# Editing a minibinder against an RNase P protein

The target was the protein component of ribonuclease P from Chthonomonas, part of the enzyme that trims the 5′ leader from precursor tRNA.

Target sequence: MLPRPLRLRARKDFQAVYREGRSLVNRDVVLYLRKRNGDDASNPSHPRIGFVVSKKVGKAVIRNRLRRRLREAVRLQVKRLKQEPYDLVFVARSSLLKRAWPDVLTAVSAVLQQAGILDEAGGENSSSGGEGAGG

The site ran from a helix carrying Arg11, Gln15 and Tyr18, across strands bearing Ser23 and Tyr32, to Asn26, Arg27, Lys56 and Arg93. It offered aromatic surface bordered by positive charge.

Starting binder, 89 residues: SFEDMSPEEKEKEKKIRLQELKNPIQMSKNNLKDYKKRIPSLIARLKASSDGGERRRLTRQIKQAQESFKATQEVLAENQQSVLDVLAL

Folding the sequences together gives this model.
């Protein structure tokens, strides 16, 4: 489970990500992300993370299970996230329901890697412009 | 839940849901437009390249971009259908 300060919960904050952010999409996951601006003291410098599962995926029990799996997969990556003020919204696509656990982990890791918001180690090939220092 | 809302609350919730879909839909459309420019550019760079490492890298980038393009088309269609579903509530 993510610590409470790392959770994105307010509907207005989700809307801000959709309005001002960018998205990365793979077969199983959509990641929306927005770097918070301002030096407002109420705007912490760590990431905040929200999770969405469409009602079309299934009944509430199925959606809650999928949300929990997605949240756990992201939680395992939290130590690798850059400590910058990003708001992240992960949206589970229906195909994620069919994935075995290792594939859920791969889908989450892949989209985070593509976003260029992971620290060190695996950062050798972000899209254009990403010539960060290796390991 | 939506079903437990008063008629006035339901109407407000529908408007919020439509607004929440507007930006993801536009973002998908913008991403598709960018891919339509980027993929041919990458293909042209591949055709002009004689360096094996560069060619391998460009091939991977093209494949990844094509896969992302297809996934983005699907997300757009899903969100557009969601708009229709909200309007039908």

The binder faced this site with two helices, and a script chose the edits. Every structure and outcome here was computed, and none was measured.

## Step 1: M27I/N79Q

According to the structural model, M27I/N79Q increased binding, and both edits were kept. In the first helix, Met27 had rested against the target's Tyr18, Gly21, Arg22 and Tyr32; Ile27 lay against Tyr18, Ser23 and Tyr32. In the second helix, Asn79 had only grazed Tyr32, whereas the longer Gln79 hydrogen-bonded to it. That extra reach plausibly helped, although neither edit was tested alone.

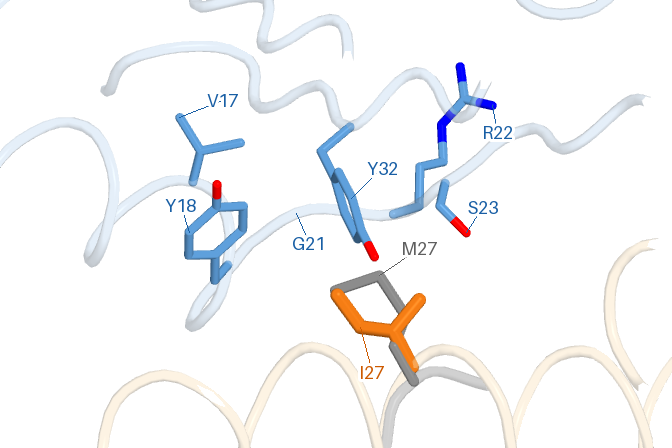
M27I near Tyr18, Ser23 and Tyr32, with the old side chain gray, the new one orange and target residues blue. Only one of the repeated predictions is pictured each time, with dashes for its possible hydrogen bonds; the description keeps to bonds found in a majority of the models.

## Step 2: N23G/E67D/A71F

With N23G/E67D/A71F, the best design so far was outperformed in predicted binding, and all three edits were carried forward. Ala71, in the second helix, had touched the target's Asn26, and the much larger Phe71 extended to Arg27 as well. Gly23 gave up most of the asparagine's contact with the target's Tyr18 and Arg19, position 67 stayed clear, and the binder's Ile27 picked up Arg22. The added aromatic surface was a plausible, unisolated source of the gain.

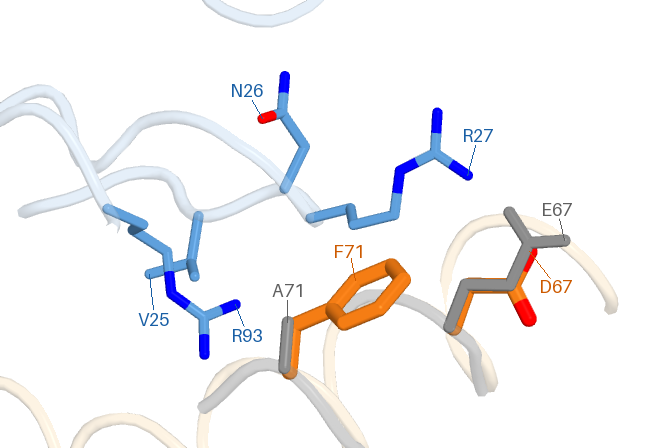
A71F and E67D with the target's Asn26, Arg27 and Arg93.

## Step 3: E13L

After E13L, the binder likely bound as before, and the edit was not kept. Glu13, in the first helix, only brushed the target's Arg11 in this design, and leucine made no lasting contact. There was apparently little to lose.

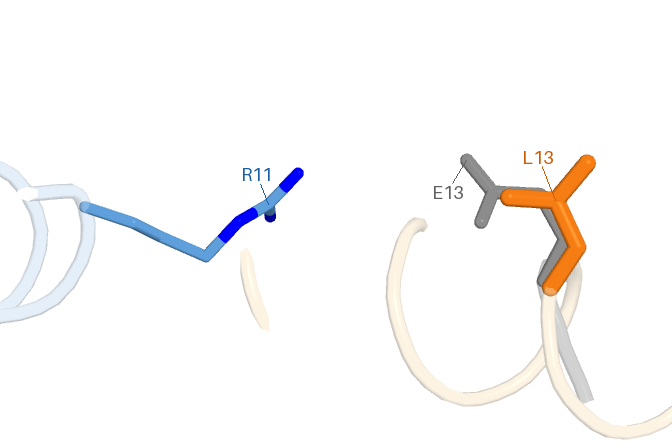
E13L beside the target's Arg11.

## Step 4: F71L

For F71L, the predicted result was a loss of binding relative to the best design so far. Leucine held on to the target's Asn26 but no longer reached Arg27, and a new contact between the binder's Val75 and the target's Val25 did not compensate. A flat ring may suit this loop better than a smaller, branched side chain, so Phe71 stayed.

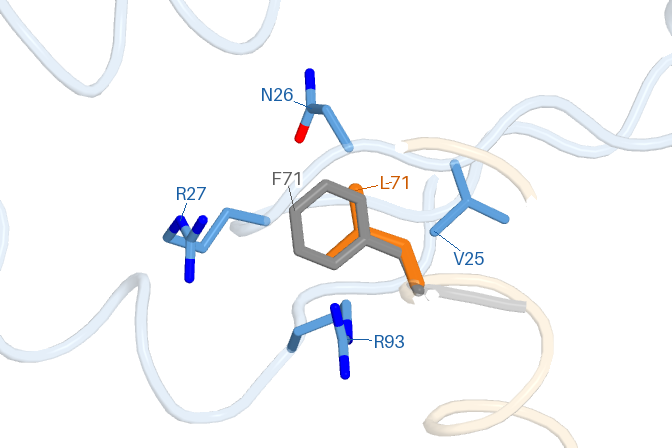
F71L near the target's Asn26 and Arg27, with the old binder laid onto the new pose.

## Step 5: E20N/E74A

According to the model, E20N/E74A sharply decreased binding and was discarded. Glu20, in the first helix, had formed a salt bridge with the target's Arg11 and leaned on Gln15, while Glu74, in the second, had paired with Arg93. The pose shifted, leaving Asn20 grazing the target's Glu120 and Ala121 and Ala74 without a partner. Neutralizing both acids probably released an anchor on each helix.

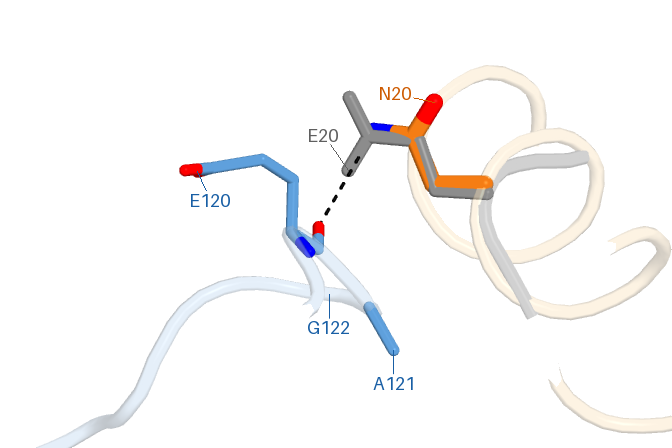
E20N near the target's Glu120 and Ala121, with the old binder laid onto the new pose.

## Step 6: S68I/F71M

Against S68I/F71M, the best design so far remained the better predicted binder. Met71 still touched the target's Asn26 and Arg27, and nearby Ile68 only skimmed Val25 and Gln114, where serine had skimmed Val25. The contacts alone did not explain the loss. A flexible methionine may replace a ring poorly, but Ile68 could also have been responsible.

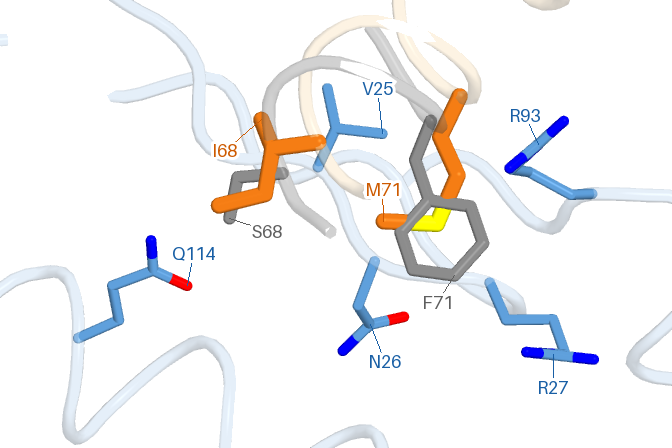
F71M and S68I with the target's Val25, Asn26, Arg27 and Gln114.

## Step 7: S82E/D85E

After S82E/D85E, the binder likely bound about as tightly, and neither edit was retained. Late in the second helix, Ser82 and Asp85 had been marginally in touch with the target's Lys56. Glu85 formed a salt bridge with it, while Glu82 brushed Lys55 and Lys56. An ion pair at the rim may gain little over contact with water.

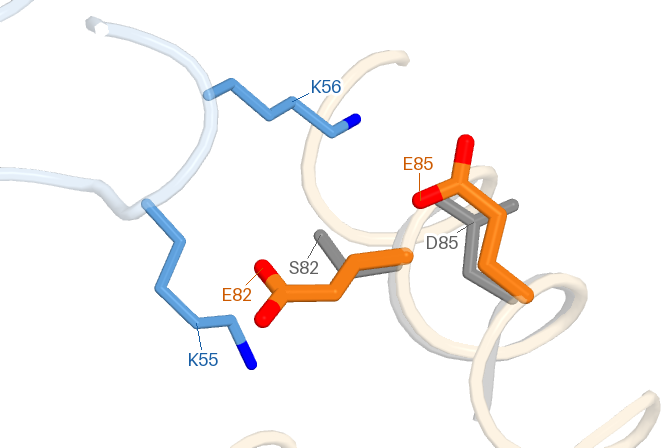
S82E and D85E beside the target's Lys55 and Lys56.

## Step 8: I27T

For I27T, computed binding showed a loss relative to the best design so far, so isoleucine stayed. Ile27 had covered the target's Tyr18, Gly21, Arg22, Ser23 and Tyr32. Threonine hydrogen-bonded to the Tyr18 backbone and kept Arg22 and Tyr32, but covered less of the patch. Nonpolar bulk seemed worth more here than an added polar bond.

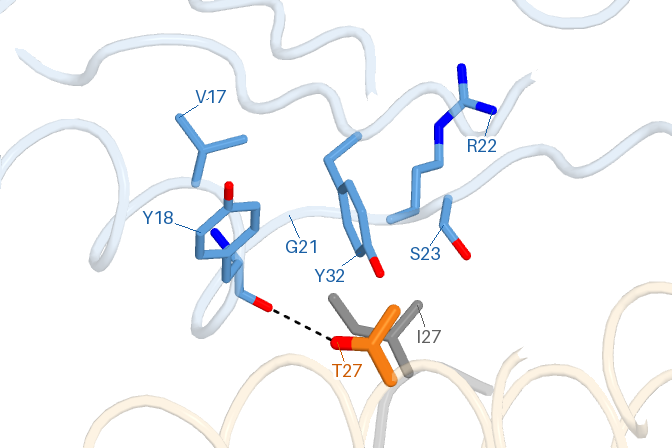
I27T among the target's Tyr18, Gly21, Arg22, Ser23 and Tyr32.

## Step 9: S68R/E78K

According to the model, S68R/E78K greatly decreased binding and was dropped. In the second helix, Ser68 had lightly touched the target's Val25, and Glu78 had formed a salt bridge with Arg93. The variant could not be placed reliably. Reversing that charge and adding an arginine probably repelled this basic surface.

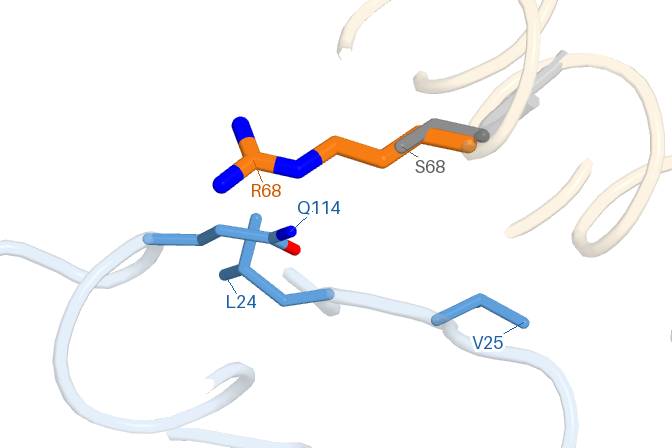
S68R near the target's Leu24, Val25 and Gln114, with the variant laid onto the earlier design's pose.

## Step 10: P24K

With P24K, the best design so far was outperformed in the prediction, and the edit was carried forward. Lys24 lay against the target's Tyr18 and Tyr32, as proline had. Along the same helix, Ile16 gained contact with the target's Arg11 and Glu20 with Tyr18, though the binder's Arg17 also came close to the like-charged Arg11. Removing a mid-helix proline may have let the helix settle better, with lysine's hydrocarbon stem still covering the rings.

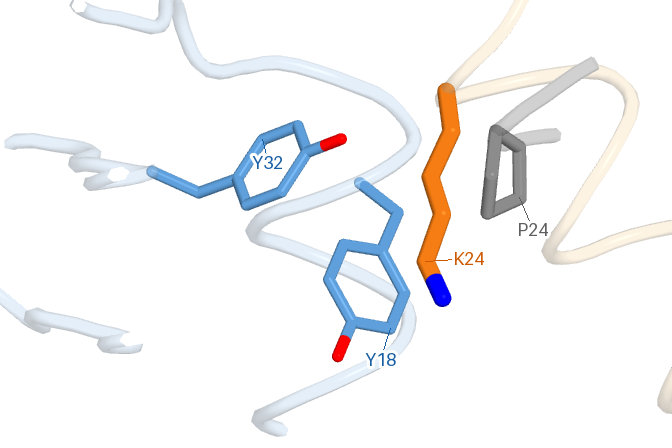
P24K with the target's Tyr18 and Tyr32.

## Step 11: E13D/N31Y/R38K

After E13D/N31Y/R38K, the binder likely bound far more loosely, and these first-helix edits were dropped. Glu13 had by now formed a salt bridge with the target's Arg11, Asn31 had hydrogen-bonded to the backbone and side chain of Ser23, and Arg38 had no regular partner. No dependable pose emerged. A bulky tyrosine probably could not reproduce asparagine's bonds, though the other edits may have contributed.

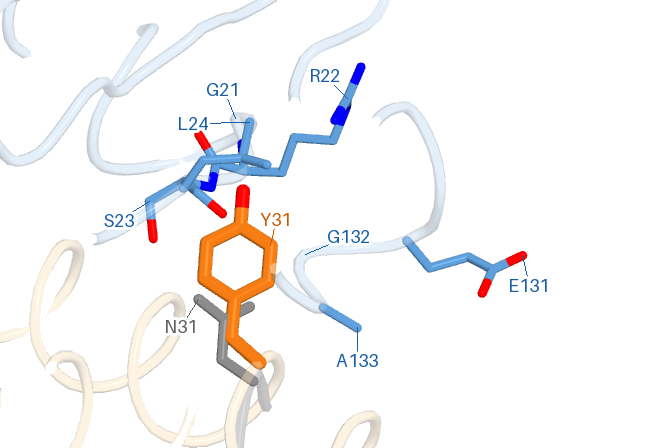
N31Y near the target's Arg22 and Ser23, with the variant laid onto the earlier design's pose.

## Step 12: E13Q/E20K/K24S

For E13Q/E20K/K24S, the predicted result was a large loss of binding, and nothing was kept. The binder gave up both salt bridges to the target's Arg11, Glu20's contacts with Gln15 and Tyr18, and Lys24's cover of the tyrosines. In a different pose, Lys20 paired with the target's Glu120, Ser24 hydrogen-bonded to Asp119, and Gln13 sat free. Reversing the charge facing Arg11 may have helped drive the move.

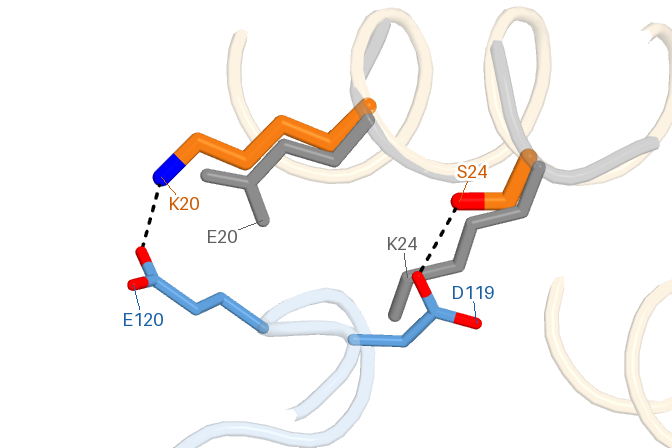
E20K and K24S with the target's Asp119 and Glu120, the old binder laid onto the new pose.

## Step 13: E78I

According to the model, E78I severely decreased binding, so glutamate stayed. Glu78 had bridged the target's Lys56 and Arg93, and with isoleucine the binder had no reliable placement. This single edit suggested that an acid between those positive charges was central to the interface, consistent with step 9.

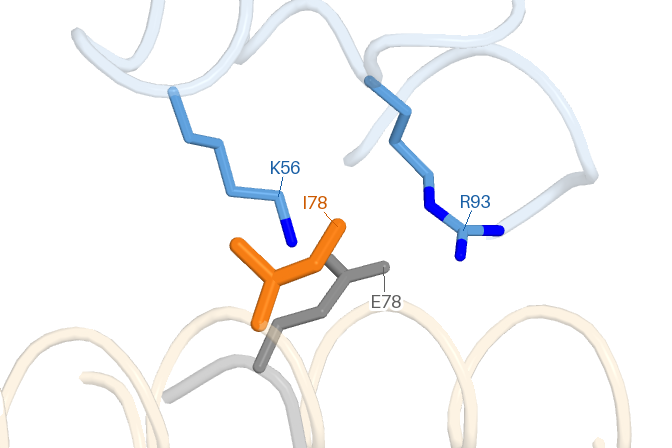
E78I near the target's Lys56 and Arg93, with the variant laid onto the earlier design's pose.

## Step 14: N31A

Against N31A, the best design so far remained by far the better predicted binder. Alanine lacked the amide with which Asn31 had bonded to the target's Ser23, and the pose became uncertain. Since both this small replacement and the large one in step 11 fared badly, those hydrogen bonds probably fixed the helix against the strand.

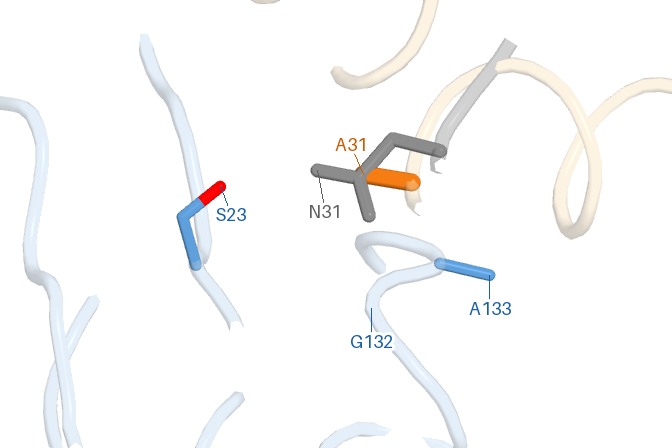
N31A near the target's Ser23, with the variant laid onto the earlier design's pose.

## Step 15: E13F/Y35N

After E13F/Y35N, the binder likely bound much more weakly, and both edits were discarded. Phenylalanine could not replace Glu13's salt bridge to the target's Arg11, and no trustworthy pose was found. Leucine had been tolerated here in an earlier design, however, so the lost charge might not be the cause. Tyr35, in the first helix, had no persistent target contact but may have supported the binder's fold.

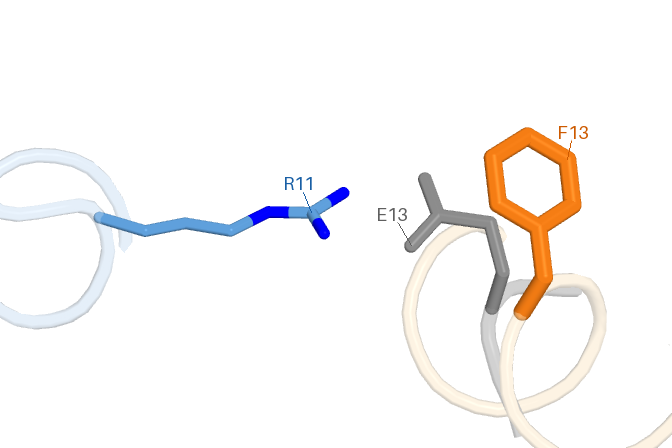
E13F near the target's Arg11, with the variant laid onto the earlier design's pose.

## Step 16: I27M/D34N

For I27M/D34N, the predicted result was parity with the best design so far, which was left unchanged. Methionine covered the same target patch as isoleucine, including Tyr18 and Tyr32, and position 34 stayed off the interface. Either sizeable nonpolar residue seemed adequate, hinting that the gain in step 1 owed more to Gln79.

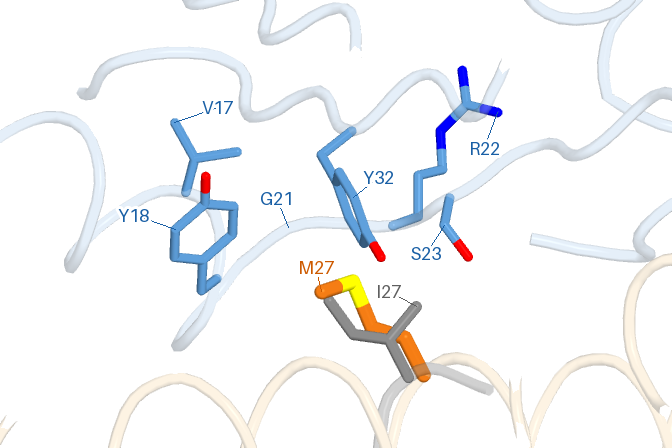
I27M among the target's Tyr18, Gly21, Arg22, Ser23 and Tyr32.

## Step 17: Q64N

According to the model, Q64N left binding essentially unaffected and was not kept. Neither amide engaged the target consistently from this part of the second helix, so shortening the side chain had little to disturb.

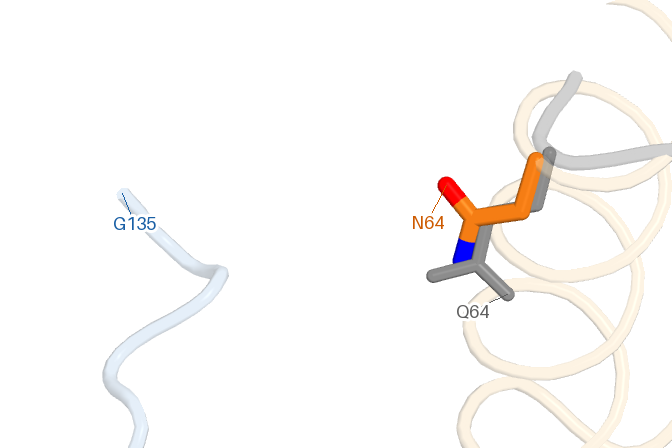
Q64N with the target's Gly135.

## Step 18: Y35S/Q79F

Against Y35S/Q79F, the best design so far remained much the better predicted binder. Phe79 lost glutamine's hydrogen bond to the target's Tyr32 and found no substitute. The pose shifted, and the binder's Ile16 left Arg11. The missing bond was a plausible cause, but this variant, like that of step 15, also lacked Tyr35, which could have mattered indirectly.

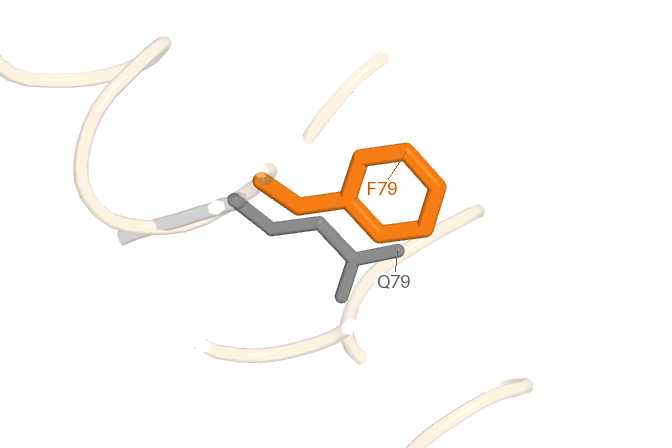
Q79F with the old binder laid onto the new pose and no target residue close enough to draw.

## Step 19: I16L/G52S

After I16L/G52S, the binder likely bound as before, and the edits were not retained. Leu16 rested against the target's Arg11 just as isoleucine had, suggesting that the exact branching mattered little. Position 52, in the second helix, stayed away from the target.

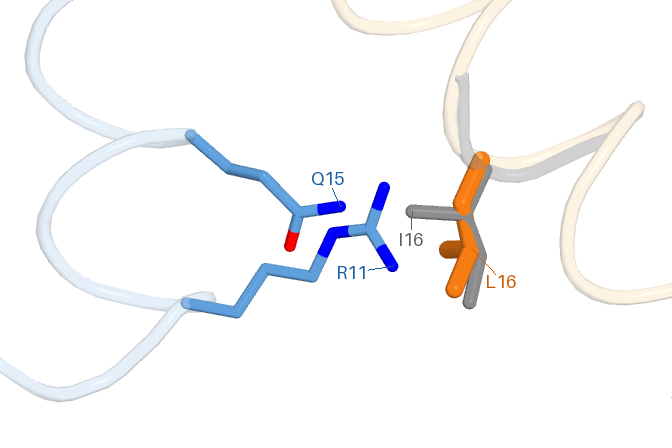
I16L beside the target's Arg11 and Gln15.

## The final design and what the target wants

The best design overall came from step 10. It carried N23G/P24K/M27I/E67D/A71F/N79Q and was predicted to bind far better than the start, with a confidently modelled interface.

Final sequence: SFEDMSPEEKEKEKKIRLQELKGKIQISKNNLKDYKKRIPSLIARLKASSDGGERRRLTRQIKQAQDSFKFTQEVLAEQQQSVLDVLAL

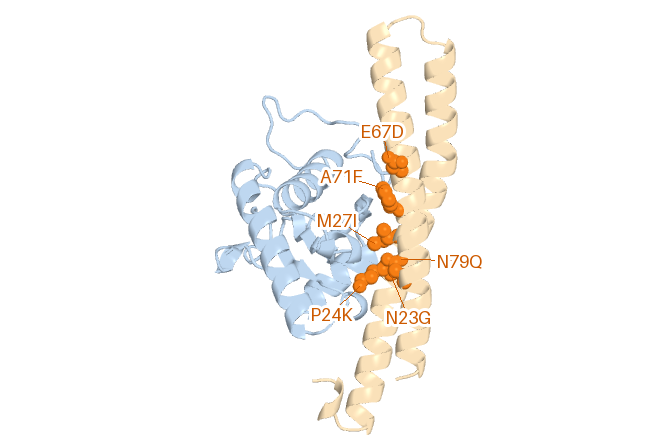
The final complex, with the target pale blue, the binder pale orange and side chains that differ from the start as orange spheres.

The predictions favored acids facing the target's basic residues. The clearest case was the binder's Glu78, between Lys56 and Arg93. Glu20 against Arg11 and Glu74 against Arg93 also appeared important, though they were changed only alongside other positions, and the evidence for Glu13 was mixed.

In the middle of the site, the predictions favored isoleucine or methionine at binder position 27 and lysine over proline at 24, both covering the target's Tyr18 and Tyr32. They called for Asn31 to hydrogen-bond to Ser23 and, less certainly, Gln79 to bond to Tyr32. Toward the ends, they preferred phenylalanine at 71 against Asn26 and Arg27, and accepted isoleucine or leucine at 16 against Arg11.

The predictions argued against neutralizing or reversing the central acids, replacing Asn31, or putting smaller side chains at 27 and 71, and they suggested caution with Tyr35. An extra salt bridge at the rim brought no computed benefit.